# Nanobody substitutions at an ester cyclase interface

The target is an ester cyclase, with the sequence: MRSATSTALRVVARNLELYDTGNVAGADEVFAPDVIDHNPAGDAASGIDGMRALIAAVRDGFTGTQHRILFQQELPGGWVVLHWRMTGTHTGDAFGFAASGNPVDINGTDIIRVVDGEITEIHHVEELLKLTQQISSGAQSA

The starting nanobody binder, numbered sequentially along its chain, is: QVQLVESGGGLVQAGGSLRLSCAASGSISSFVRTGWYRQAPGKQRELVAAIFRSGSIDYADSVKGRFTLSRDNAKNTVYLQMNSLKPEDTAVYYCNVRTKQYYWGQGTQVTVSS

All structures and effects described here are model predictions, not experimental measurements.

## S56P

Binder S56, in CDR2, hydrogen-bonds to target E29. Predicted affinity following S56P, with the starting design as reference, increases greatly, and this variant becomes the reference.

The proline only grazes target R10 and R14, but the pose shifts. Binder V32 and the R53 backbone now reach target E29, and binder L47 meets target D116. Binder Y37 and R45 lose their polar bonds to D116, and Y102 loses its packing against target E118. Proline restricts the backbone, so the benefit may come from a stiffer, better-seated CDR2.

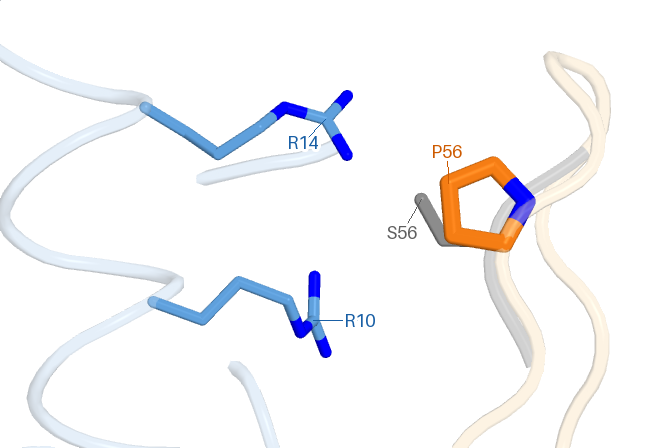
S56P near target R10 and R14, with the old binder laid onto the new pose, the old side chain gray, the new one orange and target residues blue. In every panel, a dashed line is a polar contact in that particular model; the text counts only contacts that most of the models share.

## K100N

Binder K100, in CDR3, makes only glancing contact with target P33. In silico, K100N should lower affinity, so it is not kept.

Asparagine touches P33 just as lightly, and the contacts do not explain the decline. Removing a positive charge near an acidic surface may contribute.

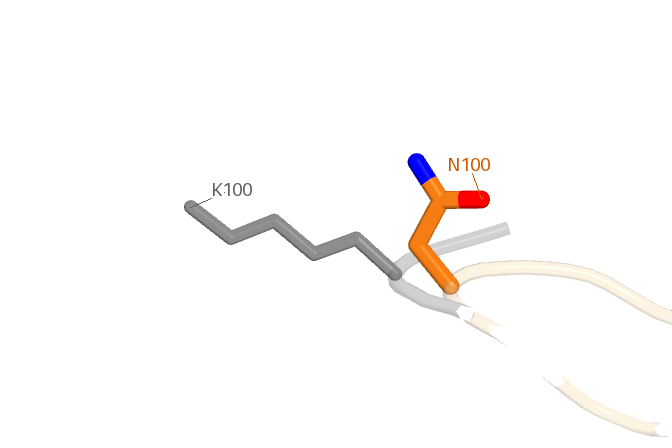
K100N, with no target residue close enough to be drawn.

## D58N

Binder D58, in CDR2, forms a salt bridge with target R10. The predicted result of D58N is poorer binding, and the aspartate stays.

Asparagine hydrogen-bonds to target T7 instead. Binder V32 and R53 lose contact with target E29, and binder Y37 with target D116. A neutral amide of similar size apparently cannot replace the charge pair with this basic helix.

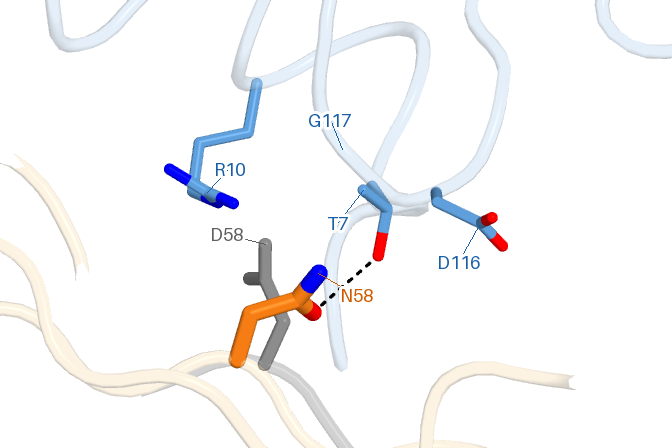
D58N with target T7, R10, D116 and G117.

## R33Y/F52Y

Binder R33, in CDR1, hydrogen-bonds to the backbone of target D116, while F52, in CDR2, rests against target E29. If the binder takes on R33Y/F52Y, its engagement will likely be severely impaired. The reference is unchanged.

The variant has no reliable pose. It trades a flexible cation for a ring and adds a hydroxyl to another ring, and this comparison cannot separate the two effects.

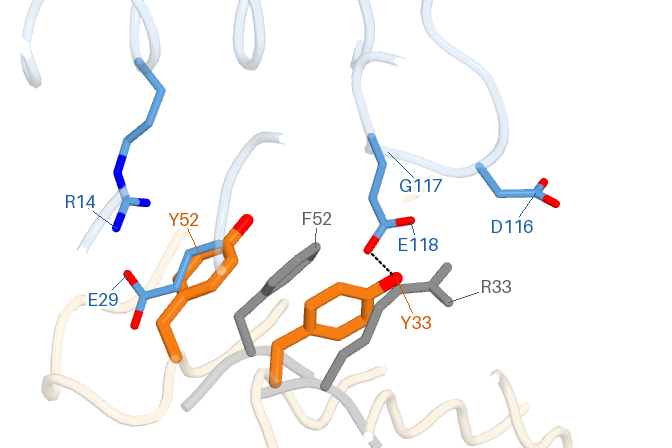
R33Y/F52Y with target R14, E29, D116, G117 and E118.

## R98M

Binder R98, in CDR3, hydrogen-bonds to the backbone of target D28 and F31, lies against P33 and forms a salt bridge with E118. Modelled affinity following R98M decreases sharply, and arginine is retained.

No dependable complex emerges. Methionine is long and flexible but offers neither charge nor a side-chain hydrogen-bond donor, which this oxygen-rich site probably requires.

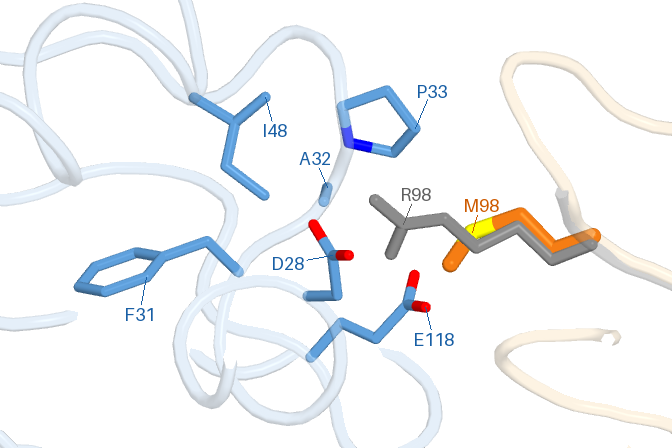
R98M, laid onto the earlier design's pose, with target D28, F31, A32, P33, I48 and E118.

## V32I

Binder V32, in CDR1, sits against target D28 and E29. In silico, V32I should lower affinity substantially, so it is discarded.

Isoleucine keeps the D28 contact but loses E29. So large a penalty for one added carbon suggests little room for more nonpolar bulk beside these acidic residues.

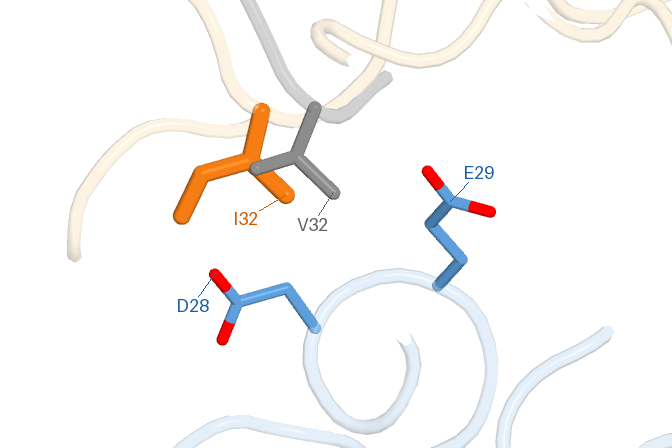
V32I with target D28 and E29.

## F52L/S54R

In CDR2, binder F52 contacts target E29, and S54 hydrogen-bonds to E29 through both backbone and side chain. The prediction for F52L/S54R is poorer binding, and the reference stands.

L52 hardly reaches E29. R54 forms a salt bridge with it but also approaches the like charge of target R14. Binder P56 gains contact with target R10, while binder Y37, R53 and R98 lose contacts with target D116, E29 and D28, respectively. Charge repulsion is a plausible cause, although neither substitution is isolated here.

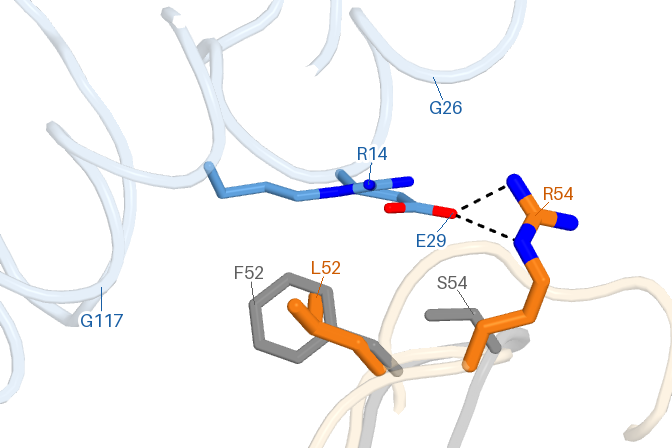
F52L/S54R with target R14, G26, E29 and G117.

## V32K/R53K

Binder V32 touches target D28 and E29. Binder R53, in CDR2, forms a salt bridge with D28 and a backbone hydrogen bond to E29. With V32K/R53K, engagement will likely be greatly impaired, and neither substitution is kept.

The variant cannot be placed with confidence. Lysine may be too long for position 32, or may not reproduce the arginine's geometry at 53.

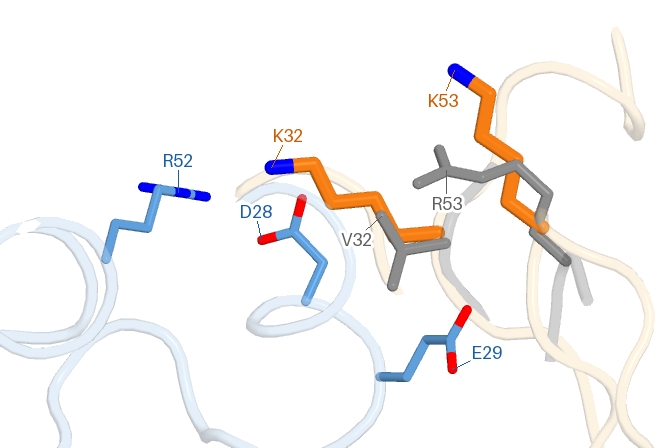
V32K/R53K with target D28, E29 and R52.

## F52L/Y102H

Binder F52 lies against target E29. Binder Y102, in CDR3, contacts target P33 and hydrogen-bonds to E118. Predicted affinity following F52L/Y102H increases, making this variant the reference.

L52 touches both target R14 and E29, and H102 keeps the E118 hydrogen bond without the P33 contact. Binder D58 gains a salt bridge with target R14, R33 bonds to the backbone of target G117, and the L47 backbone bonds to target D116. The smaller side chains may let the surfaces settle closer, though their separate contributions are unresolved in this variant.

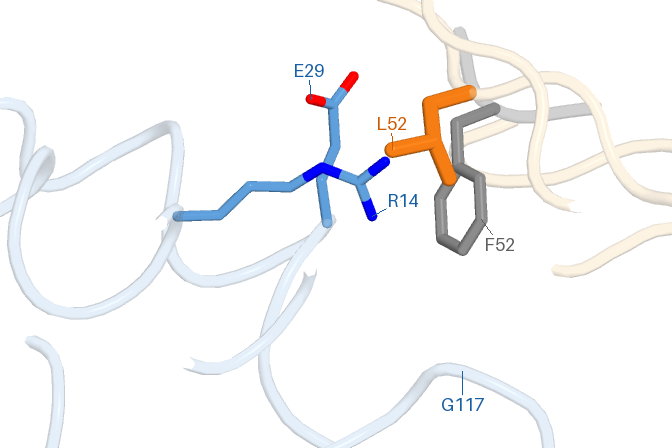
The F52L substitution with target R14, E29 and G117.

## V32S

Binder V32 still rests on target D28 and E29. In silico, V32S should raise affinity, and it is carried into the reference.

Serine stays against D28 and hydrogen-bonds to its backbone. Binder R53 gains a bond to the backbone of target A25, and binder R98 now presses against D28. Together with V32I, this suggests that the site suits a small polar side chain better than a branched hydrophobic one.

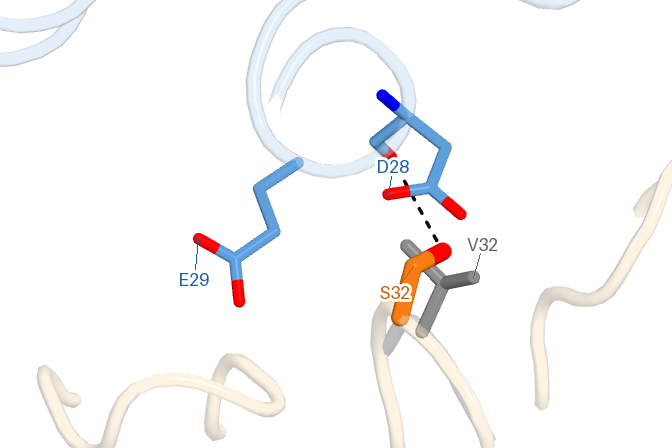
V32S with target D28 and E29.

## R98Y

Binder R98 links the backbone of target D28 and F31 to the E118 side chain, and lies against D28 and P33. The computed outcome of R98Y is much poorer binding, so it is dropped.

No trustworthy pose results. Tyrosine can donate a hydrogen bond, but its ring is rigid and, like methionine, uncharged. Both results point to a need for a cation here.

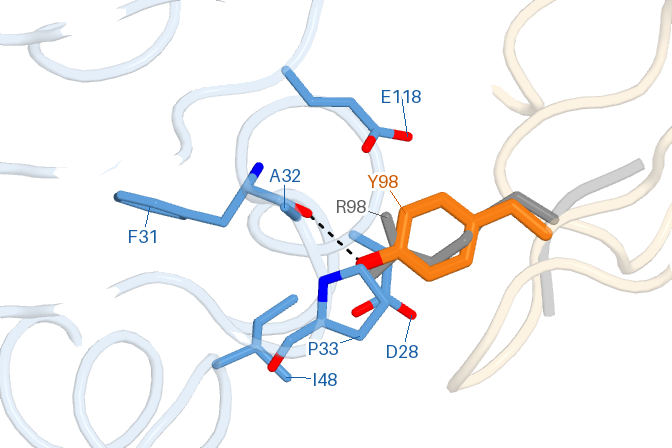
R98Y with target D28, F31, A32, P33, I48 and E118.

## S32R/D58N

Binder S32 hydrogen-bonds to the backbone of target D28. Binder D58 touches target T7 and forms salt bridges with R10 and R14. If the binder takes on S32R/D58N, its engagement will likely be badly impaired. The reference remains as it is.

The binding mode becomes uncertain. D58N is already unfavorable alone in an earlier background, and arginine may overfill position 32, but the penalty cannot be divided between them.

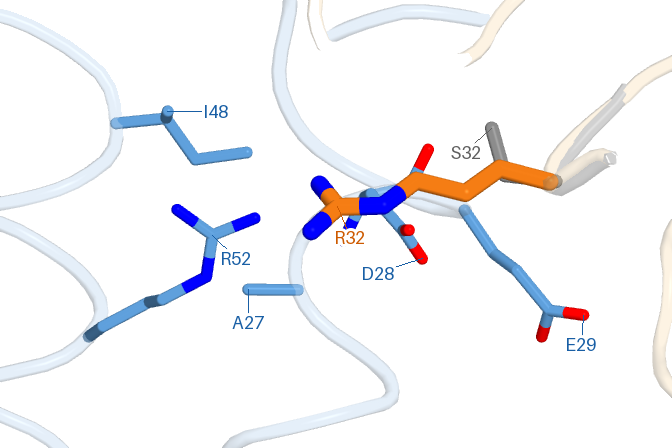
The S32R substitution, laid onto the earlier design's pose, with target A27, D28, E29, I48 and R52.

## Y59Q

Binder Y59, in CDR2, only brushes target T7. Predicted affinity following Y59Q is essentially maintained, and the substitution is not adopted.

Glutamine makes the same marginal contact, so this peripheral position probably contributes little.

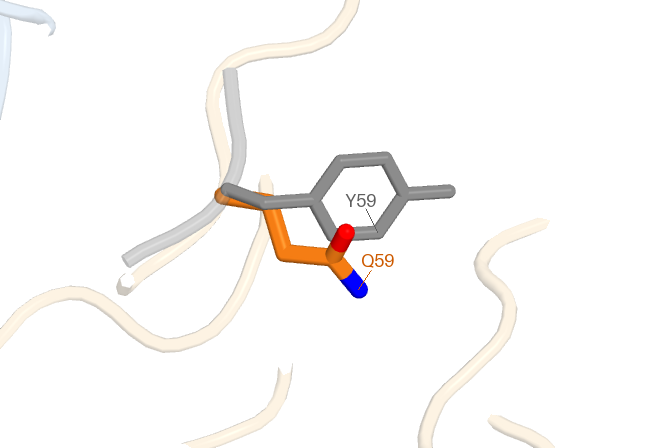
Y59Q, with no target residue near enough to be shown.

## R33Y

Binder R33 hydrogen-bonds to the backbone of target D116 and G117, lies along G117 and E118, and forms a salt bridge with E118. In silico, R33Y should lower affinity greatly, so arginine stays.

As with R33Y/F52Y, no reliable pose is found, and here the single substitution suffices. Tyrosine presumably cannot replace a charged group that donates several hydrogen bonds to this acidic turn.

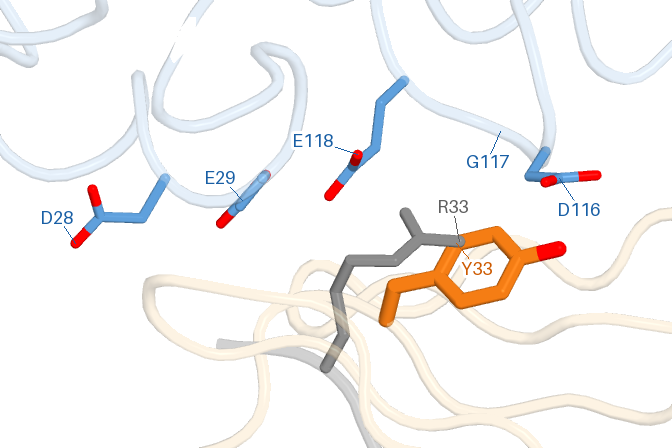
R33Y with target D28, E29, D116, G117 and E118.

## R53N

Binder R53 bonds to the backbone of target A25 and forms a salt bridge with D28, while its own backbone bonds to E29. The predicted result of R53N is poorer binding, and it is set aside.

Of these contacts, only the E29 bond survives. New links from binder R33 to the target E29 backbone and from binder R98 to the target D28 carboxylate apparently do not compensate. Asparagine probably lacks the reach to span this helix.

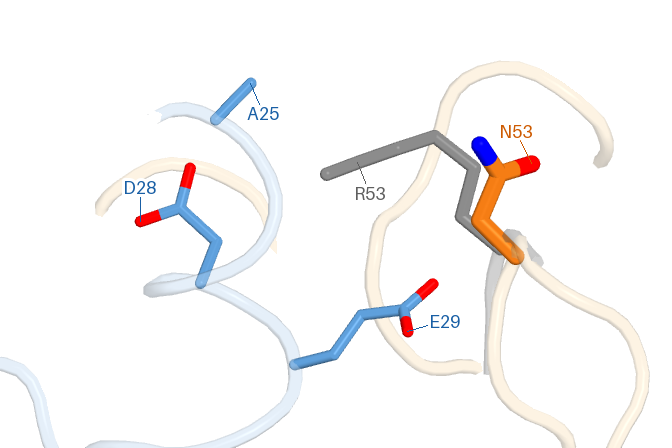
R53N with target A25, D28 and E29.

## L52F

Binder L52 fits against target R14 and E29. If L52F restores the original residue, engagement will likely be strongly impaired, so leucine is retained.

Phenylalanine contacts only E29. Binder Y37 regains its bond to the target D116 backbone, but binder L47, R53 and D58 lose contacts with target D116, A25 and T7, respectively. This reversal isolates a predicted advantage for leucine in the current background, probably because the ring disturbs the surrounding fit. It also suggests that S54R drives the decline in F52L/S54R.

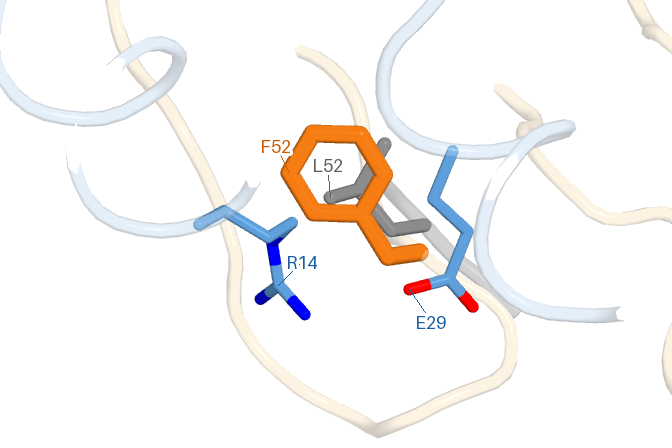
L52F with target R14 and E29.

## R98K

Binder R98 bonds to the backbone of target D28 and F31, rests against D28 and P33, and pairs with E118. Modelled affinity following R98K is about the same, and the reference keeps arginine.

Lysine preserves both backbone bonds, the P33 contact and the salt bridge, though not the packing against D28. Binder R33 gains contacts with target E29 and binder K100 with target I48, while binder R53 loses its salt bridge with target D28. Set against methionine and tyrosine, this implies that a flexible cation matters more than arginine itself.

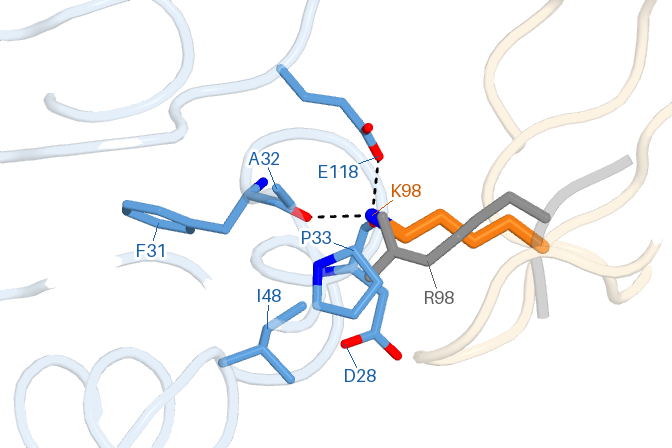
R98K with target D28, F31, A32, P33, I48 and E118.

## What the predictions favor

The best design carries V32S/F52L/S56P/Y102H. It has a confidently modelled interface and is predicted to bind far better than the starting nanobody.

Its sequence is: QVQLVESGGGLVQAGGSLRLSCAASGSISSFSRTGWYRQAPGKQRELVAAILRSGPIDYADSVKGRFTLSRDNAKNTVYLQMNSLKPEDTAVYYCNVRTKQHYWGQGTQVTVSS

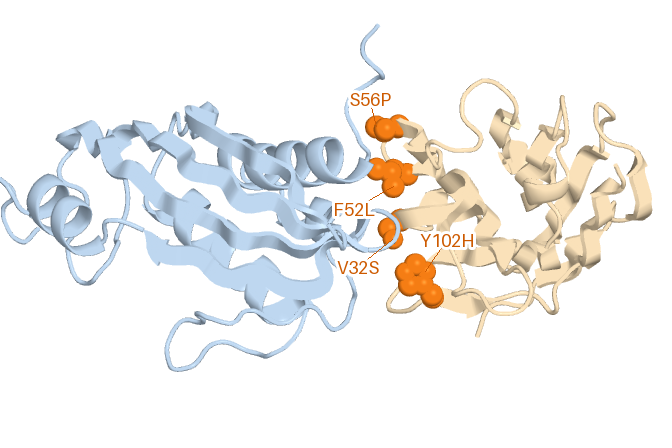
The final complex, with the target pale blue, the binder pale orange and the side chains that differ from the start as orange spheres.

The predictions favor long cationic side chains facing the target's acidic residues and exposed backbone oxygens. These are binder R33 at target D116, G117 and E118, binder R53 at target A25 and D28, and arginine or lysine at binder position 98, spanning target D28, F31 and E118. The basic helix bearing target R10 and R14 calls for the opposite charge, supplied by binder D58.

Between these charge pairs, compact residues are favored in the binder: serine at 32 against target D28, leucine at 52 against target R14 and E29, and proline at 56. Binder S54 and H102 supply hydrogen bonds to target E29 and E118, although the benefit of H102 is never isolated. Framework Y37 and L47 cover target D116.

The predictions argue against removing the charge at binder positions 33, 53, 58, 98 or 100, adding bulk at 32, or placing an aromatic ring at 52. Arginine at 54, close to target R14, also appears unfavorable.